The antibody Fv in this run covered a largely helical surface, rich in charged side chains, on a helix-turn-helix protein from Daejeonella lutea. It also lay across a short connecting loop and reached toward the C-terminal tail. All structures were computed, and each change in binding reflected how a structure predictor rated the variant's interface, with nothing measured.

Target: MQQHEDLYFTNLSYNLLRIRKERNLSQEDMATLCNVERSKIGKMENKRIDPRLTTLIALARGLNIDITELLKAPLEDQSQKNENGSN

Starting Fv: VH: EVQLVESGGALVQPGRSLRLSCAASGFTFSNYLMHWVRQAPGKGLEWVSGIDPKGKSTGYADSVKGRFTISRDNAKNSLYLQVNSLRAEDTALYYCVKAKKFTESPTSISFSLDYWGQGTLVTVSS VL: DIVMTQFPLSLPVTPGEPASISCRSSQSLLYGDGSSALDWYLQKPGQSPQLLIYLASNRFSGVPDRFSGSGSGTDFTLKISRVEAEDVGVYYCMQNDFRYTFGQGTRLEIK

Here is the predicted structure of the unmutated complex.
Amino acid sequence: MQQHEDLYFTNLSYNLLRIRKERNLSQEDMATLCNVERSKIGKMENKRIDPRLTTLIALARGLNIDITELLKAPLEDQSQKNENGSN
Amino acid sequence: EVQLVESGGALVQPGRSLRLSCAASGFTFSNYLMHWVRQAPGKGLEWVSGIDPKGKSTGYADSVKGRFTISRDNAKNSLYLQVNSLRAEDTALYYCVKAKKFTESPTSISFSLDYWGQGTLVTVSS
Amino acid sequence: DIVMTQFPLSLPVTPGEPASISCRSSQSLLYGDGSSALDWYLQKPGQSPQLLIYLASNRFSGVPDRFSGSGSGTDFTLKISRVEAEDVGVYYCMQNDFRYTFGQGTRLEIK
Repeated sequence: MQQHEDLYFTNLSYNLLRIRKERNLSQEDMATLCNVERSKIGKMENKRIDPRLTTLIALARGLNIDITELLKAPLEDQSQKNENGSN
Repeated sequence: EVQLVESGGALVQPGRSLRLSCAASGFTFSNYLMHWVRQAPGKGLEWVSGIDPKGKSTGYADSVKGRFTISRDNAKNSLYLQVNSLRAEDTALYYCVKAKKFTESPTSISFSLDYWGQGTLVTVSS
Repeated sequence: DIVMTQFPLSLPVTPGEPASISCRSSQSLLYGDGSSALDWYLQKPGQSPQLLIYLASNRFSGVPDRFSGSGSGTDFTLKISRVEAEDVGVYYCMQNDFRYTFGQGTRLEIK
């Protein structure tokens, strides 16, 4: 995997984990919601698969988000960083 | 300093409703996931419900789904829990809880419960 | 839901001696980077719970270094190297993969 490609797989893993956990969904719940195999969700979260565009479209539709939300770089949380000093 | 102050707990009969409130201060409330966790007298902790920072997504424990509704008002820095059709097993101290995001890498995310209020007591007479 | 099982449920200790609390999950909490979705909390008598350990092994800010967490996947341990009187209370593990579930709690008491 080339470095610039790895960045997007990393973004996908992060955003799927974040959205799933923010919405209190299991991988199975997300699979059902999006009509995607649970194993594919697990692999995407662990950076073990290069998903098809149709898989990303299914995720975005099921989650009711723009597909670009799956691929965006993680946003820095300045308030949490400043408040707690977490490393 | 982070503060979370719950209110609205009361002694009520089964089948009644209450609205629990939590006033938040000392942090940018609209940036954080918020939760309700309850503890029956002499018992352990049970997660009840969670809500995302913008109030668009909610989650519920199976024991309360359909009866409880979590909400937030980010303009008032307030978290709410509407508790309907109360049962004896809902008797508990209800904590308002803030979550903080922790990561080791982008492939691990933990929303851990870093600040807890003092709780508000709901007693449902049997 | 993910079931969290703690043992022991009651742990009397002599001040100055070590303590060890175990937690087991019904399914793996492992992330791809080797960390795990497991927290430890302490509820001191008459107080609200407080976060001790996140991601199985990281001490939260202000937690003394006599507390350490270890384990991964399904088996986790909280250790206190030298128990102090202020450590009395009930310790809970919690999975934070989804719909948080707590262990039953371990009551640590001074003997």

Binder residues carry HC or LC for the heavy or light chain, and residues without a prefix belong to the target. Numbering is sequential along each chain. The incumbent is the best design so far, on which each round was built.

## Round 1: HC S57T

HC S57, in CDR-H2, rested against R23. Its replacement with threonine was predicted to improve binding, and the variant became the incumbent.

Threonine kept that contact. Elsewhere, the LC R99 backbone gained a hydrogen bond to N24, while LC Y31 stopped packing on K21. The added methyl may have settled the loop slightly differently, but the local contacts offered no clear explanation.

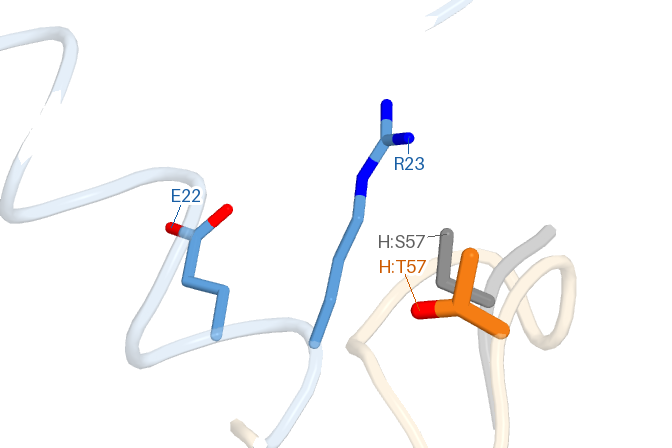
HC S57T beside target E22 and R23, with the old side chain gray, the new one orange and target residues blue. In every panel, a dashed line is a polar contact in that particular model; only those that persist from model to model count as bonds in the text.

## Round 2: HC Y32H, T57S and I109P

HC Y32 in CDR-H1 only grazed N84, and HC T57 lay on R23. HC I109 in CDR-H3 packed against Y14, L17 and R18, with a backbone hydrogen bond to K21. The triple replacement scored far below the incumbent.

The model could not place this variant reliably, so there were no new contacts to interpret and no way to single out a cause.

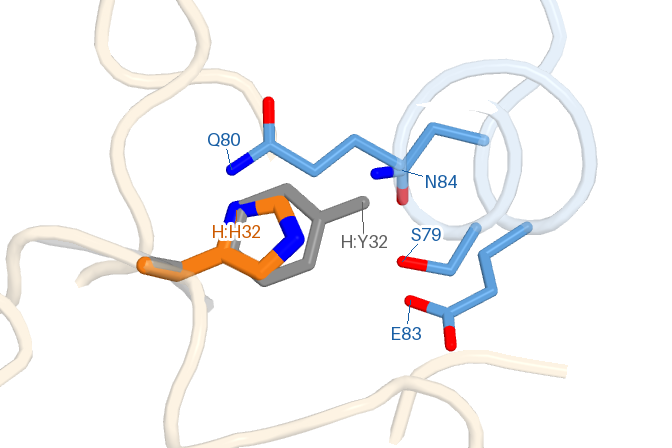
HC Y32H, laid onto the earlier design's pose, with target S79, Q80, E83 and N84.

## Round 3: LC Y31W

LC Y31, in CDR-L1, packed on L17 and hydrogen-bonded to K21. Tryptophan here was expected to reduce affinity sharply.

Again no trustworthy pose emerged, but this time a single replacement was responsible. Tryptophan is bulkier and lacks the phenolic hydroxyl, so the site probably suited tyrosine's particular combination of ring size and polar tip.

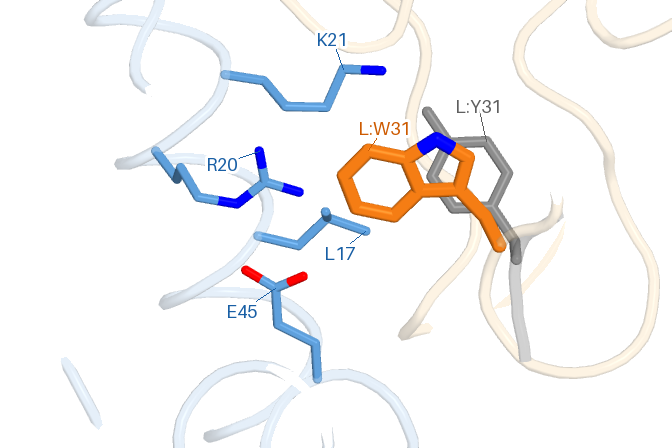
LC Y31W, superimposed on the earlier pose, with target L17, R20, K21 and E45.

## Round 4: HC D52R, LC Y31D and LC F98R

HC D52 in CDR-H2 brushed E22, LC Y31 held L17 and K21, and LC F98 in CDR-L3 lay over L25 and S26. This variant was predicted to bind much more weakly.

Its placement was too uncertain to read. Losing the tyrosine was a plausible cause, given round 3, although the arginines could also have fitted poorly on a surface already rich in basic residues.

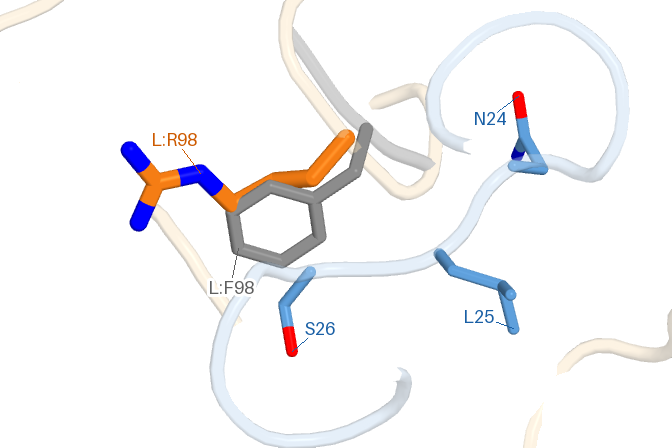
LC F98R with target N24, L25 and S26.

## Round 5: HC L33N, K101I and S108N

HC L33 in CDR-H1 packed on E22. In CDR-H3, HC K101 hydrogen-bonded to Y14 and HC S108 just reached L17. Together the replacements were predicted to destabilize the complex severely.

The pose shifted. HC N33 kept the E22 packing and added a hydrogen bond to its backbone, HC I101 lay against R18, and HC N108 found no stable partner. The backbone bonds from LC N96 to K21 and from LC R99 to N24 disappeared. Isoleucine could not supply lysine's polar contact, which may have mattered, but its effect was not isolated.

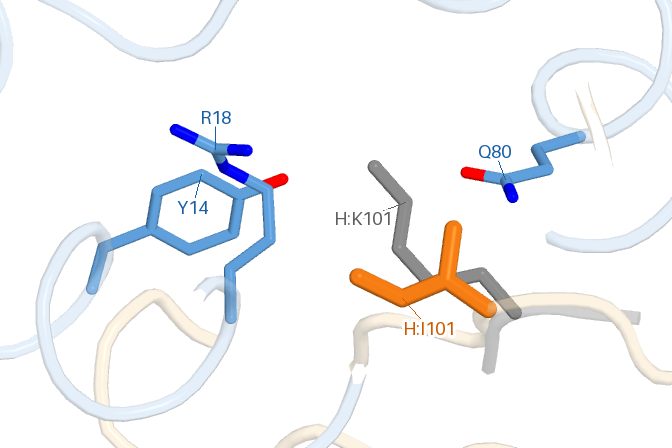
HC K101I with target Y14, R18 and Q80.

## Round 6: HC L33N, HC S105Y and LC F98Q

HC L33 again started against E22, HC S105 in CDR-H3 had no regular partner, and LC F98 covered L25 and S26. This combination was expected to enhance affinity, and all three replacements were carried forward.

In a shifted pose, HC N33 bonded to the E22 backbone and HC Y105 lightly touched L7. LC Q98 packed on S26 and Q27 and hydrogen-bonded to both the side chain and backbone of Q27. The backbones of HC G50 and LC D97 gained bonds to N24 and R20, respectively.

Amides can pair with exposed polar groups that leucine and phenylalanine can only cover, which plausibly helped, though the credit belonged to the set. The result also made HC L33N a less likely culprit in round 5.

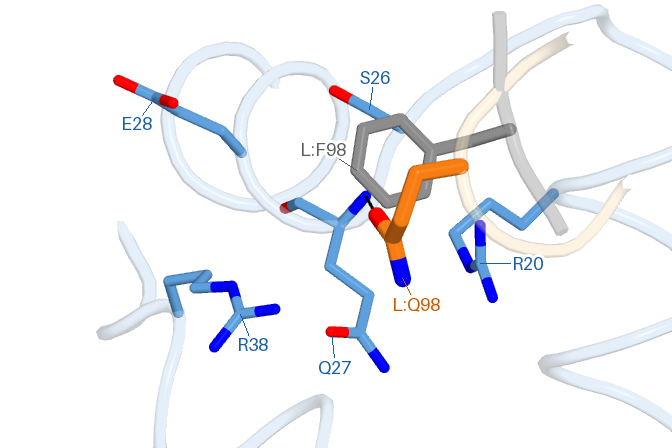
LC F98Q, with the old binder laid onto the new pose, beside target R20, S26, Q27, E28 and R38.

## Round 7: HC N31L and Y32T

HC N31 skimmed S79 and Q80. HC Y32 now packed on Q80 and E83, hydrogen-bonding to N84 and the Q80 backbone. The pair of replacements left predicted binding about unchanged, and the incumbent stayed.

The pose moved, leaving HC L31 without a steady contact and HC T32 only brushing S86, while HC Y105 picked up Q78. Giving up the tyrosine's contacts at so little cost suggested that this end of the tail offered little dependable grip.

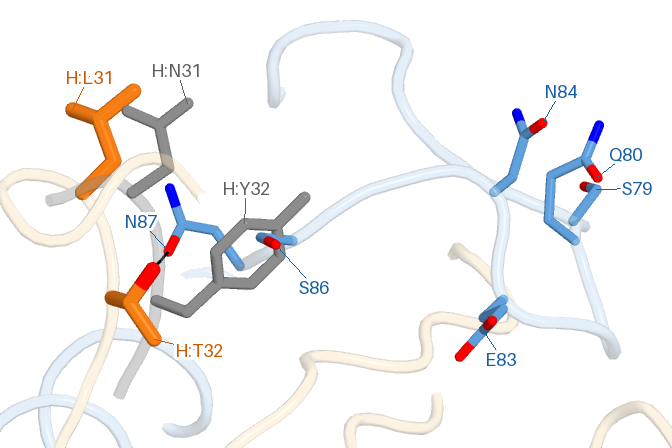
HC N31L and Y32T with target S79, Q80, E83, N84, S86 and N87.

## Round 8: HC K100N

HC K100, in CDR-H3, leaned on N84. The asparagine variant scored level with the incumbent and was not kept.

The shorter side chain made only glancing contact with Q80. Neither lysine's charge nor its reach seemed important here, consistent with a loosely held tail.

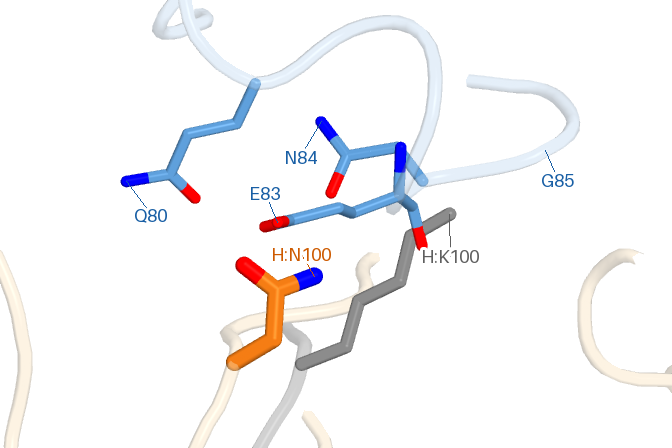
HC K100N with target Q80, E83, N84 and G85.

## Round 9: HC T107M and LC D33T

HC T107 in CDR-H3 made only faint contact with T10, S13, L17 and K47, while LC D33 in CDR-L1 had no consistent partner. The double replacement was predicted to bind more tightly and became the incumbent.

HC M107 packed on N46 and K47, whereas LC T33 remained off the target. An unfavorable approach between LC D97 and E45 disappeared, as did hydrogen bonds to K21 from LC Y31 and the LC N96 backbone. Methionine's long, flexible side chain probably reached surface that threonine could not, though neither replacement was tested alone.

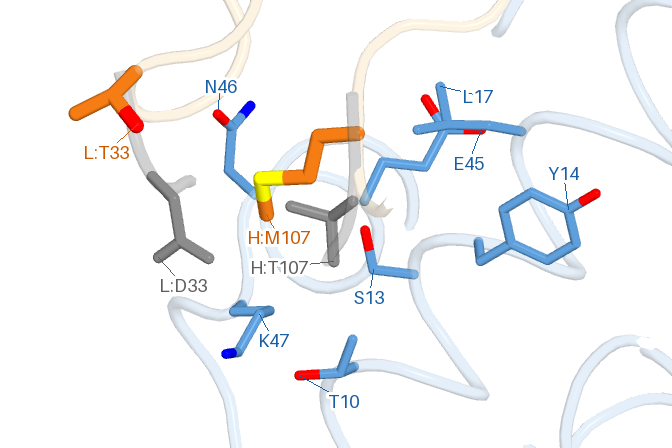
HC T107M and LC D33T with target T10, S13, Y14, L17, E45, N46 and K47.

## Round 10: LC R99K

LC R99, in CDR-L3, packed on L25 and S26 and formed a salt bridge with D29. Lysine made no appreciable difference to predicted affinity, so arginine stayed.

LC K99 preserved the salt bridge and the S26 contact but lost L25. A positive charge within reach of D29 appeared to matter more than the exact shape carrying it.

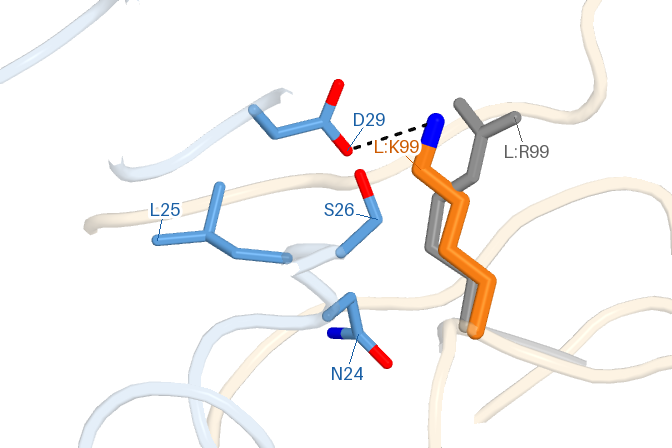
LC R99K with target N24, L25, S26 and D29.

## Round 11: HC G59L

HC G59, in CDR-H2, sat just within reach of N24. Leucine was predicted to impair binding substantially.

It packed on N24 and L25, but the pose shifted. HC H35 gained N24 and HC I109 packed on K21, while HC P53 lost E22 and LC R99 lost L25 and S26. Glycine had probably left room for the target's loop, and filling that space displaced a better arrangement.

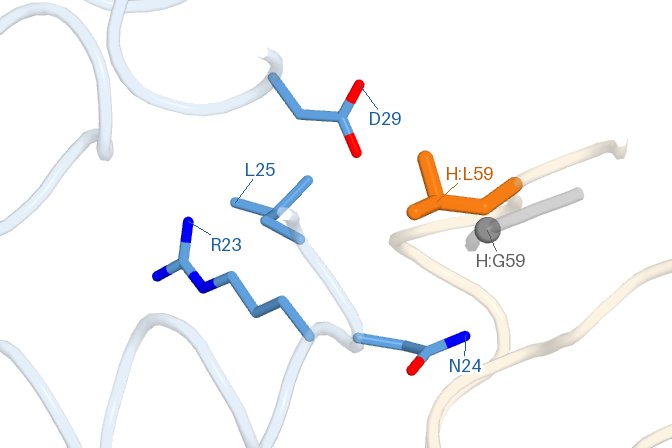
HC G59L with target R23, N24, L25 and D29.

## Round 12: HC T57S, HC I109P and LC T33D

HC T57 lay on R23, HC I109 covered Y14, L17 and R18 with its backbone bonded to K21, and LC T33 had no lasting contact. The variant was predicted to bind about as well as the incumbent and was set aside.

HC S57 and HC P109 kept their predecessors' contacts, and LC D33 stayed unengaged. CDR-H1 gained hydrogen bonds to the tail, while LC D97 lost its salt bridge with K21. Proline evidently could cover the same patch, since it is nonpolar and retains a backbone carbonyl.

That cast suspicion on HC Y32H in round 2, although the background differed and round 7 had tolerated losing that tyrosine. Restoring LC D33 without a net penalty also hinted that methionine had driven round 9.

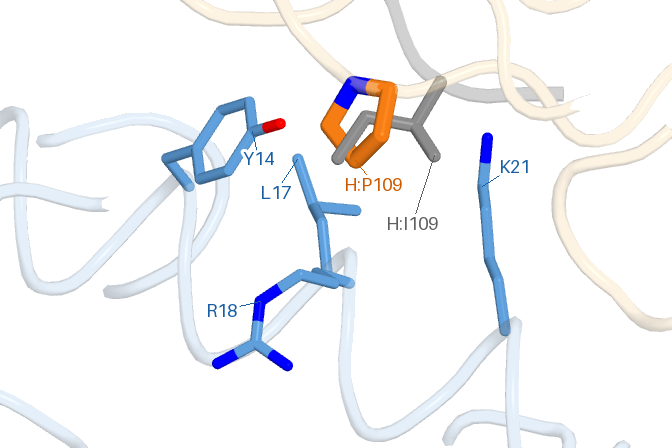
HC I109P with target Y14, L17, R18 and K21.

## Round 13: HC F102V, Y105L and F111M

Within CDR-H3, HC F102 had no steady partner, HC Y105 had come to rest on T10, Y14 and P74, and HC F111 lay across K21 and E22. Replacing all three was expected to reduce affinity.

HC V102 remained unengaged, HC L105 lost the tyrosine's contacts, and HC M111 retained only K21. HC K101 gained a salt bridge with E22, but LC D97 lost its bridge with K21. Broad rings probably covered these surfaces better than aliphatic side chains, though their individual contributions were unresolved.

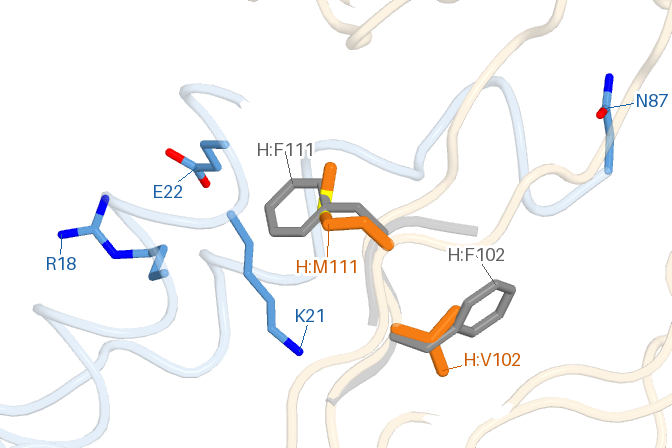
HC F111M and F102V with target R18, K21, E22 and N87.

## Round 14: HC G59I, LC Y54N and LC R99H

HC G59 grazed N24, framework residue LC Y54 had no persistent contact, and LC R99 engaged L25, S26 and D29. This set scored well below the incumbent, a large drop.

HC I59 pressed on N24, and HC P53 lost E22, as in round 11. LC N54 stayed clear of the target. LC H99 kept S26 but offered D29 a hydrogen bond in place of the salt bridge. Crowding by isoleucine was a likely cause, perhaps compounded by the lost charge.

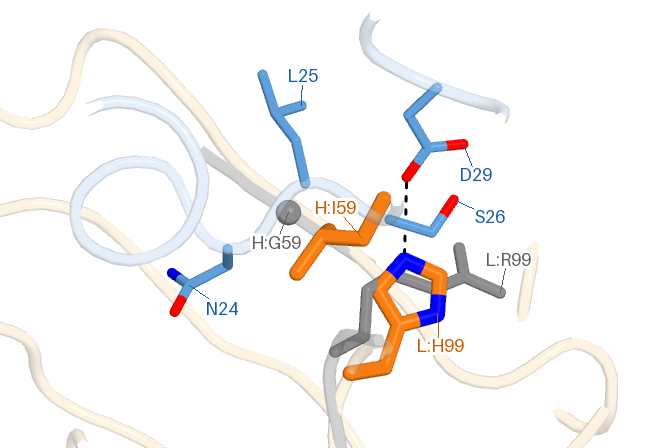
LC R99H and HC G59I with target N24, L25, S26 and D29.

## Round 15: HC K101Y, LC D97E and LC R99M

HC K101 now formed a salt bridge with D77. LC D97 in CDR-L3 bridged R20 and K21, and LC R99 paired with D29 while packing on L25 and S26. The replacements were predicted to destabilize the complex greatly.

HC Y101 packed on R18, D77 and Q78, with a backbone bond to Q78. LC E97 kept the K21 salt bridge and the backbone bond to R20 but lost the R20 salt bridge. LC M99 only skimmed the loop and D29. The added packing probably could not make up for the lost charge pairs, though no single replacement could be blamed.

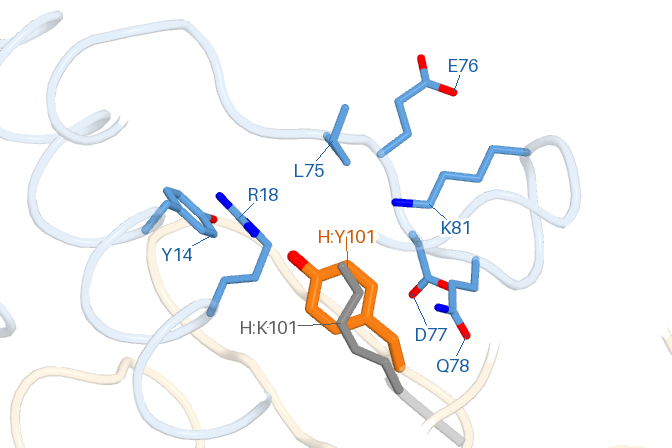
HC K101Y with target Y14, R18, L75, E76, D77, Q78 and K81.

## What the predictions favored

The round 9 design was the overall best, combining HC L33N, S57T, S105Y and T107M with LC D33T and F98Q. It scored far above the start and had a confidently modelled interface.

Final Fv: VH: EVQLVESGGALVQPGRSLRLSCAASGFTFSNYNMHWVRQAPGKGLEWVSGIDPKGKTTGYADSVKGRFTISRDNAKNSLYLQVNSLRAEDTALYYCVKAKKFTEYPMSISFSLDYWGQGTLVTVSS VL: DIVMTQFPLSLPVTPGEPASISCRSSQSLLYGTGSSALDWYLQKPGQSPQLLIYLASNRFSGVPDRFSGSGSGTDFTLKISRVEAEDVGVYYCMQNDQRYTFGQGTRLEIK

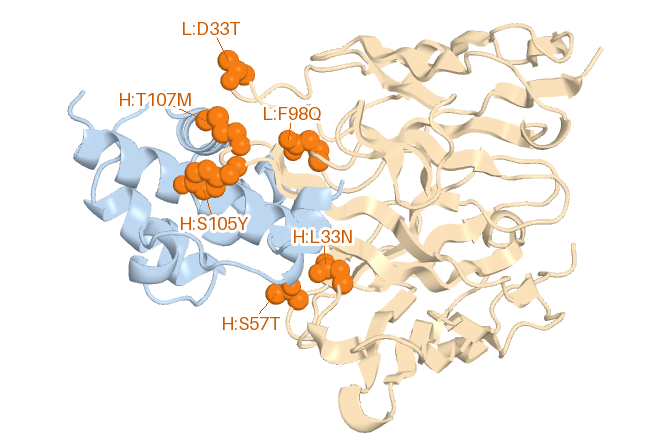
The final complex, with the target pale blue, the binder pale orange and side chains that differ from the start as orange spheres.

Along the helical face, the predictions favored broad or nonpolar side chains: HC Y105 over T10, Y14 and P74, isoleucine or proline at HC 109 over Y14, L17 and R18, HC F111 across K21 and E22, and HC M107 against N46 and K47. LC Y31 supplied both packing and hydrogen bonds, finally to R20 and Q27.

Around that packing, they favored matched polar groups: LC D97 for R20 and K21, arginine or lysine at LC 99 for D29, HC K101 for D77, and amides at HC 33 and LC 98 for the E22 backbone and Q27. Many of these preferences came from combined replacements and remained inferences.

The clearest things to avoid were bulk at HC G59 and replacing LC Y31. Sets that removed salt bridges together with other contacts also fared poorly, while contacts with the tail from S79 onward seemed to count for little.